Target, a cell wall hydrolase from Sphingomonadaceae: MTFGGAGDALAQQVKVPLTAVQAVVRTTAAAIVPPAPATPAPAAVTVSPQPLPLDSLVALNSVDAALDEQAKCLATAVYFESMGEPLQGQLAVANVVINRARSGRYPSSWCGVVKQKAQFSFVRNGRFPRVDTDGEAWSRARAIARIAANNLAQALPADVLWYHADYVAPSWGKRLSRVDKIGAHIFYRA

Starting minibinder: MKELEKEIEKFLKKLEKEFEDPKEYKKFKKNVKLVLKFFLEEFPEKLEKFKKMFEDYKKEFGKDISKEEALEDILLNIFIYRDKFEEYLKENQ

All structures here are computer-generated, and every effect on binding is predicted from them rather than measured.

## Design 1: I80V

Our model suggests that I80V enhances recognition of the target relative to the starting design. In binder helix 4, Ile80 rests against target Tyr79 and Met83, and valine keeps the same partners with one carbon fewer. The contacts alone do not explain the gain, though the smaller side chain may fit more comfortably. This design becomes the running best.

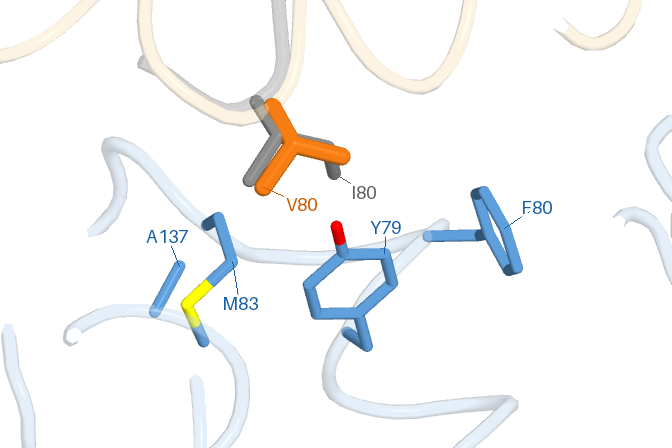
I80V beside target Tyr79, Phe80, Met83 and Ala137, with the old side chain in gray, the new one in orange and target residues in blue. These views use one predicted model apiece and draw its polar contacts as dashes; the description keeps to bonds found in a majority of the models.

## Design 2: E86I

Against the running best, E86I is predicted to be better. Glu86, in binder helix 4, only grazes target Thr28 and Ala31, whereas isoleucine settles against Ala31. A nonpolar side chain probably suits that methyl group better than a carboxylate does. Elsewhere, binder Lys46 gains a salt bridge to target Glu136, and binder Ile65 and Asp73 reach target Arg127. The swap is carried forward with I80V.

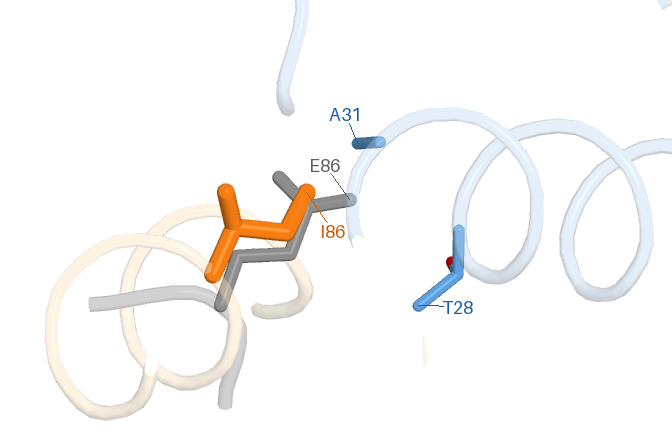
E86I with target Thr28 and Ala31.

## Design 3: N31I

It would seem that N31I leaves predicted affinity for the target higher. Asn31, in binder helix 2, touches target Val25; isoleucine keeps that contact and extends to Thr28 and Ala29. Covering more of this largely nonpolar helix face likely outweighs the loss of the contacts from binder Ile65 and Asp73 to target Arg127. The running best now carries I80V+E86I+N31I.

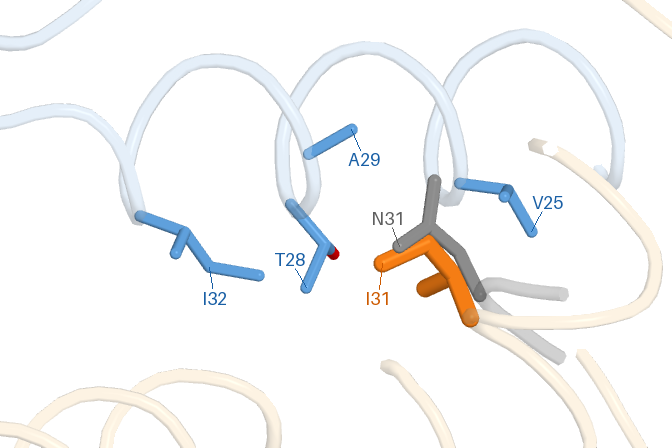
N31I with target Val25, Thr28, Ala29 and Ile32.

## Design 4: F79T

The predicted effect of F79T on binding is strongly negative. Phe79, in binder helix 4, lies across target Val24, Val25 and Thr28, while threonine finds no lasting partner. The binder shifts, and its Glu72 and Leu76 lose target Val21. A small polar side chain apparently cannot replace the ring's broad hydrophobic surface, and Phe79 stays.

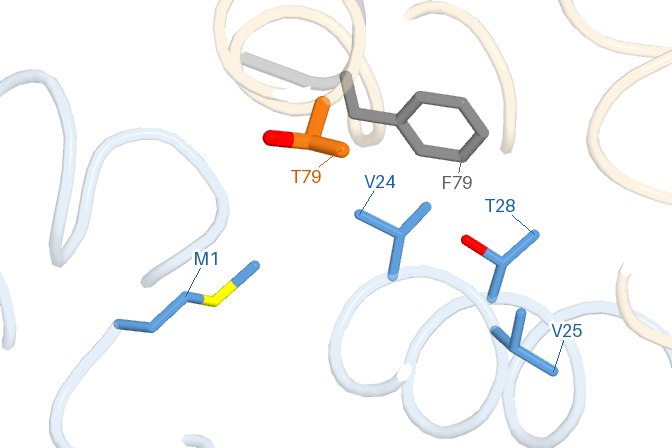
F79T with target Met1, Val24, Val25 and Thr28.

## Design 5: E69Q

Our model suggests that E69Q has little effect on recognition of the target. Glu69, in binder helix 4, makes a salt bridge and a backbone hydrogen bond with target Arg124. Glutamine gives up both but still leans on the arginine. The charge may be dispensable because binder Glu72 and Asp73 also pair with Arg124. The swap is not kept.

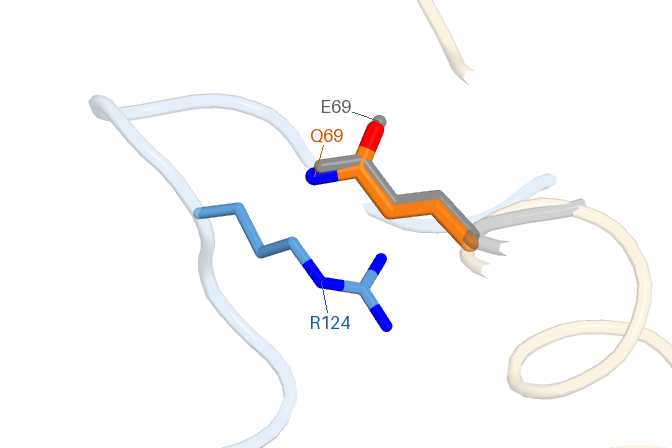
E69Q with target Arg124.

## Design 6: E18D

Compared with the running best, E18D is computed to be about equivalent. Glu18, in binder helix 1, brushes target Leu18, and the shorter aspartate brushes target Gln22 instead. Trading one acid for another at the edge of the interface seems to matter little. The running best is unchanged.

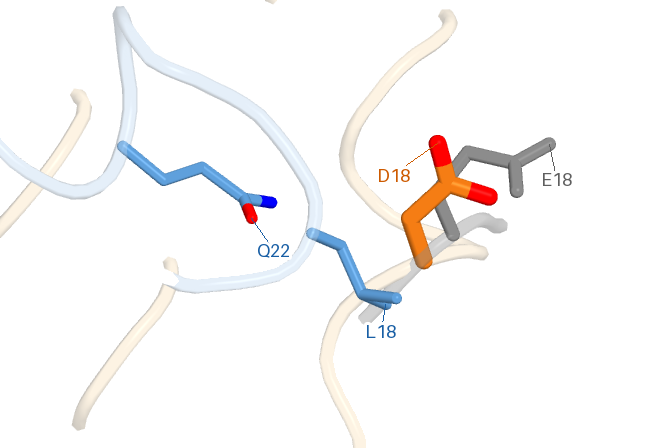
E18D with target Leu18 and Gln22.

## Design 7: Y81F

It would seem that Y81F leaves modelled affinity much lower. Tyr81, in binder helix 4, sits against target Glu136 and Ala137 and hydrogen-bonds to the Ala137 backbone. Phenylalanine, lacking the hydroxyl, retains only the packing with Ala137. Binder Asn77 also loses its hydrogen bond to the backbone of target Asp132, so the hydroxyl may help hold a wider polar network in place. Tyr81 is retained.

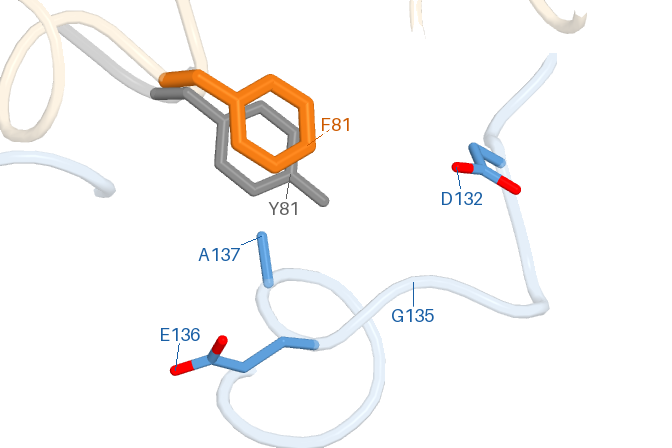
Y81F with target Asp132, Gly135, Glu136 and Ala137.

## Design 8: E72Y

The computed effect of E72Y on binding is negative. Glu72, in binder helix 4, touches target Thr19 and Val21 and forms a salt bridge with Arg124. Tyrosine keeps target Val21, reaches Val16 and hydrogen-bonds to the Ala20 backbone, while binder Glu24 pairs with target Arg26. These additions apparently fail to repay the lost salt bridge and Thr19 contact. The swap is dropped.

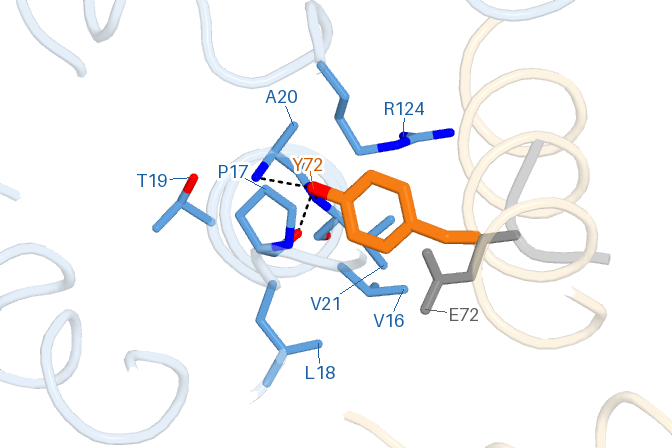
E72Y with target Val16, Thr19, Ala20, Val21 and Arg124 among the residues drawn.

## Design 9: V80M

Our model suggests that V80M greatly hinders recognition of the target. Val80, in binder helix 4, meets target Tyr79 and Met83, and methionine adds Phe80 and Ala137. However, binder Tyr81 loses its packing with target Glu136 and Ala137, and binder Arg82 loses its salt bridge to target Glu85. The longer side chain may gain its contacts by crowding its neighbours. Val80 stays.

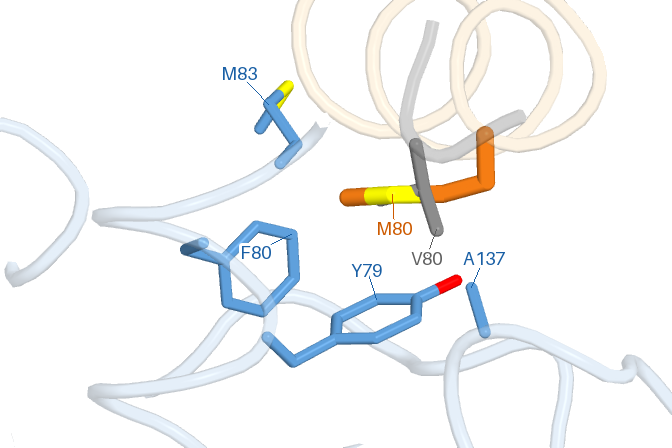
V80M with target Tyr79, Phe80, Met83 and Ala137.

## Design 10: I86S

Set against the running best, I86S is predicted to be worse. Ile86, in binder helix 4, now covers target Thr28 and Ala31, whereas serine makes no persistent contact. Binder Ile31 also lets go of Thr28, and binder Arg82 loses its hydrogen bond to the target Met83 backbone. Serine is probably too short and polar for this patch, and Ile86 remains.

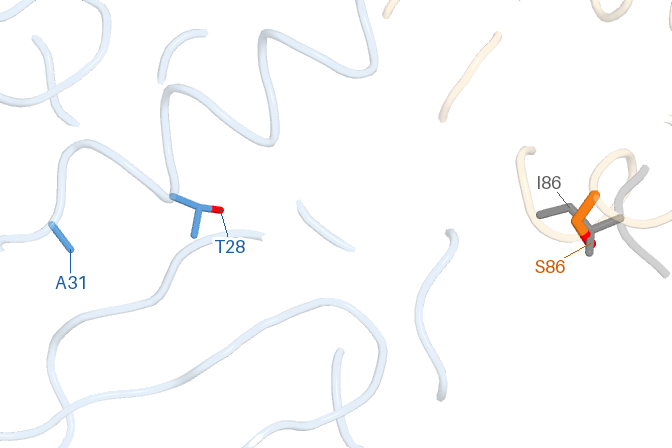
I86S with target Thr28 and Ala31.

## Design 11: N77I

It would seem that N77I leaves expected affinity far lower. Asn77, in binder helix 4, hydrogen-bonds to target Tyr79 and to the backbone of Arg130 and Asp132. The isoleucine variant cannot be placed reliably on the target, so its contacts are unknown. Its side chain can neither donate nor accept hydrogen bonds, which plausibly accounts for the drop. The swap is discarded.

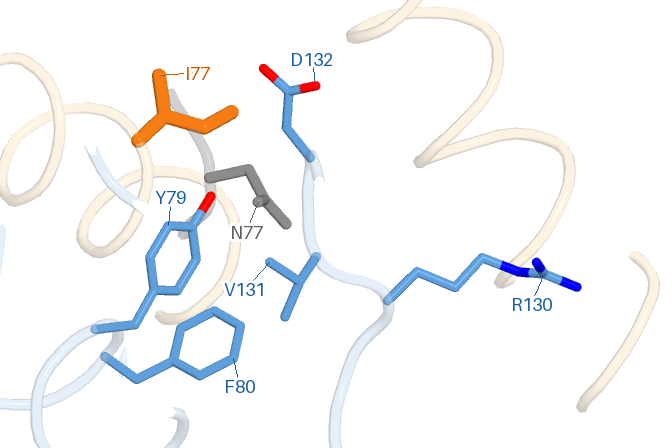
N77I laid onto the earlier design's pose, with target Tyr79, Phe80, Arg130, Val131 and Asp132.

## Design 12: K33E

The predicted effect of K33E on binding is roughly neutral. At position 33, in binder helix 2, neither lysine nor glutamate engages the target consistently. The charge reversal presumably has no partner close enough to respond to it. The running best keeps Lys33.

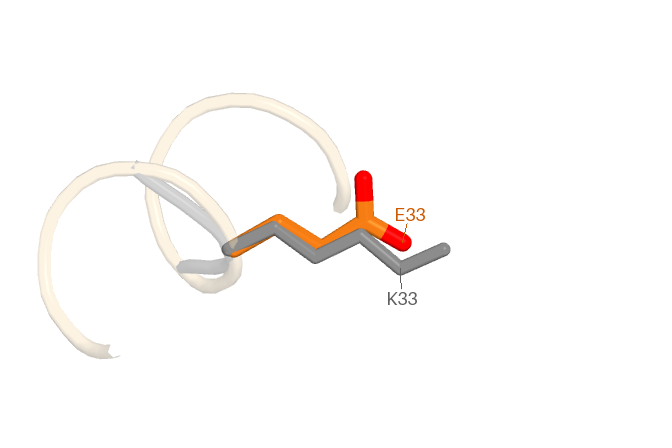
K33E, with no target residue near enough to be drawn.

## Design 13: F79W

Our model suggests that F79W hinders recognition of the target. Where Phe79 of binder helix 4 spans target Val24, Val25 and Thr28, tryptophan holds only Val24. Binder Asn77 loses its bond to the target Asp132 backbone, and binder Tyr81 parts from target Glu136. The larger ring seems to fit poorly, although it costs less than threonine does. It is not adopted.

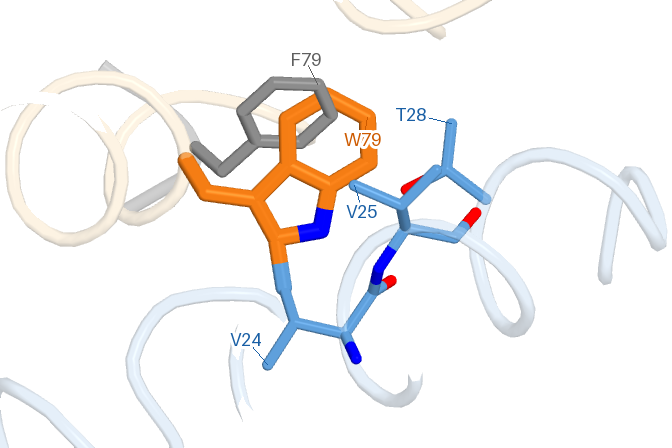
F79W with target Val24, Val25 and Thr28.

## Design 14: F79A

Relative to the running best, F79A is computed to be far worse. Alanine at this helix 4 position keeps target Val24 but loses Val25 and Thr28, and binder Asn77 and Tyr81 lose some packing too. Taken with threonine and tryptophan, this suggests that the site needs hydrophobic bulk first, and then a shape that matches the target helix. Phe79 stays.

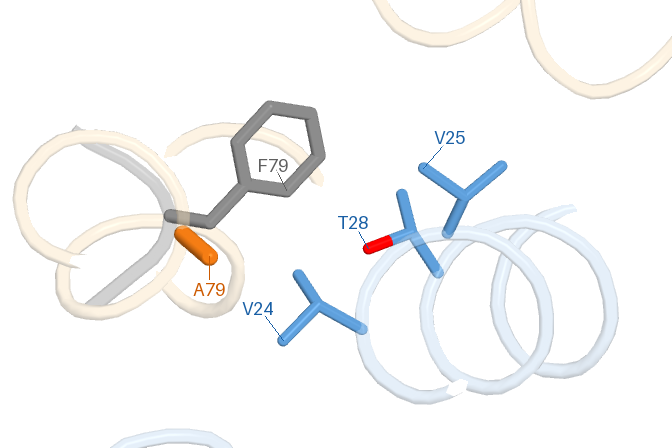
F79A with target Val24, Val25 and Thr28.

## Design 15: R82H

It would seem that R82H leaves predicted affinity lower. Arg82, in binder helix 4, lies along target Thr28 and Gly84, hydrogen-bonds to the Met83 backbone and forms a salt bridge with Glu85. Histidine keeps the packing, adds target Thr27 and hydrogen-bonds to Thr28, but loses Met83 and Glu85. Being shorter and mostly neutral, it probably lacks the reach and charge for that loop. The swap is set aside.

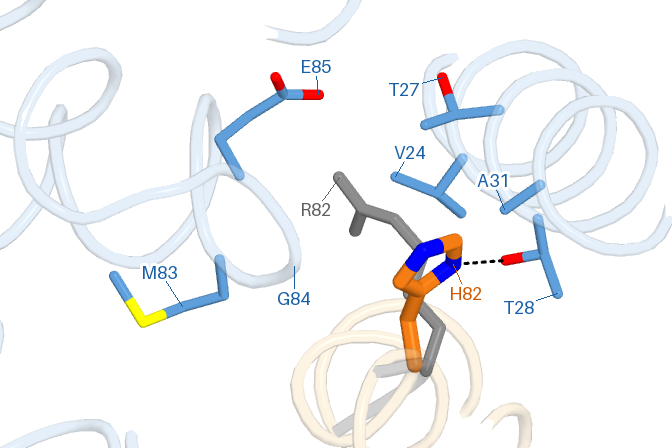
R82H with target Thr27, Thr28, Met83, Gly84 and Glu85 among the residues drawn.

## Design 16: V80K

The modelled effect of V80K on binding is strongly negative. Val80, in binder helix 4, nestles against target Tyr79 and Met83, but the lysine variant yields no trustworthy arrangement from which to read contacts. A long, charged side chain is likely unsuited to a nonpolar site that already appears too tight for methionine. Val80 is retained.

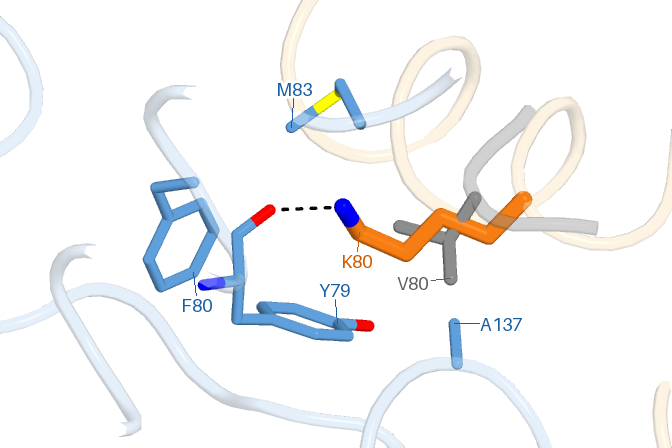
V80K with target Tyr79, Phe80, Met83 and Ala137.

## Design 17: I65D

Our model suggests that I65D hinders recognition of the target. Ile65, in the binder loop before helix 4, only skims target Arg124, and aspartate has no stable partner. Binder Glu69 trades its bonds to Arg124 for a salt bridge with target Arg127, and binder Arg82 loses its bond to the target Met83 backbone. The cost may therefore be indirect, though contacts are also gained and the cause remains uncertain. Ile65 stays.

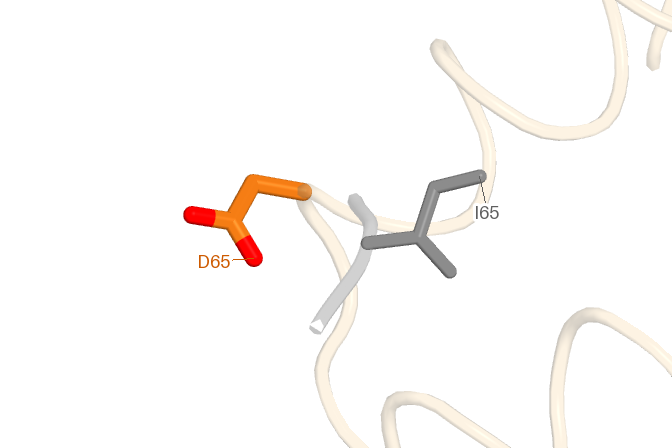
I65D with the old binder laid onto the new pose and no target residue near enough to be drawn.

## The overall best

The best is design 3, I80V+E86I+N31I, which is predicted to bind far better than the starting design and has a confidently modelled interface.

Final sequence: MKELEKEIEKFLKKLEKEFEDPKEYKKFKKIVKLVLKFFLEEFPEKLEKFKKMFEDYKKEFGKDISKEEALEDILLNIFVYRDKFIEYLKENQ

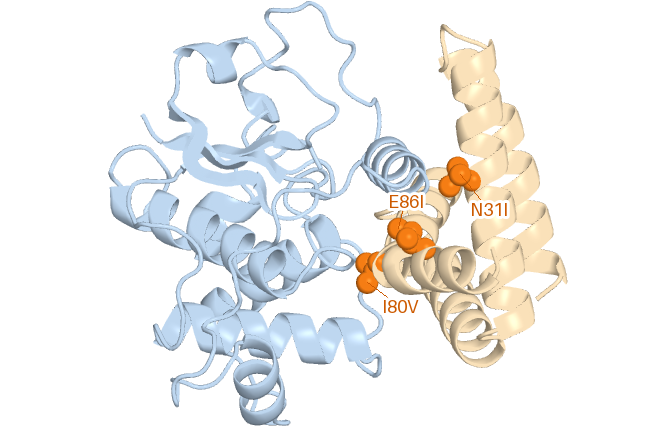
The whole final complex, with the target in pale blue, the binder in pale orange and the side chains that differ from the start as orange spheres.

## What this target wants

The predictions favor a binder whose helix 4 carries most of the interface, supported by helix 2. Against the target helix face running from Val21 to Ile32, they favor nonpolar side chains: phenylalanine at binder position 79 and isoleucine at 31 and 86. Against target Tyr79 and Met83, they prefer a compact hydrophobic residue at binder position 80, with valine the best of those tried.

They also favor specific polar groups on the binder: Asn77 for target Tyr79 and the backbone of Arg130 and Asp132, the Tyr81 hydroxyl for the target Ala137 backbone, Arg82 for target Glu85, and Glu72 for target Arg124. Binder positions 18, 33 and 69 tolerate the swaps tried, without benefit.

The predictions argue against shrinking or enlarging binder Phe79, placing a long or charged residue at 80, stripping the hydrogen-bonding groups from 77 or 81, replacing the charged residues at 72 or 82 with rings, and putting serine at 86 or aspartate at 65. Extra contacts alone are a poor guide: the favored side chains fit their own patch while leaving their neighbours' key interactions in place.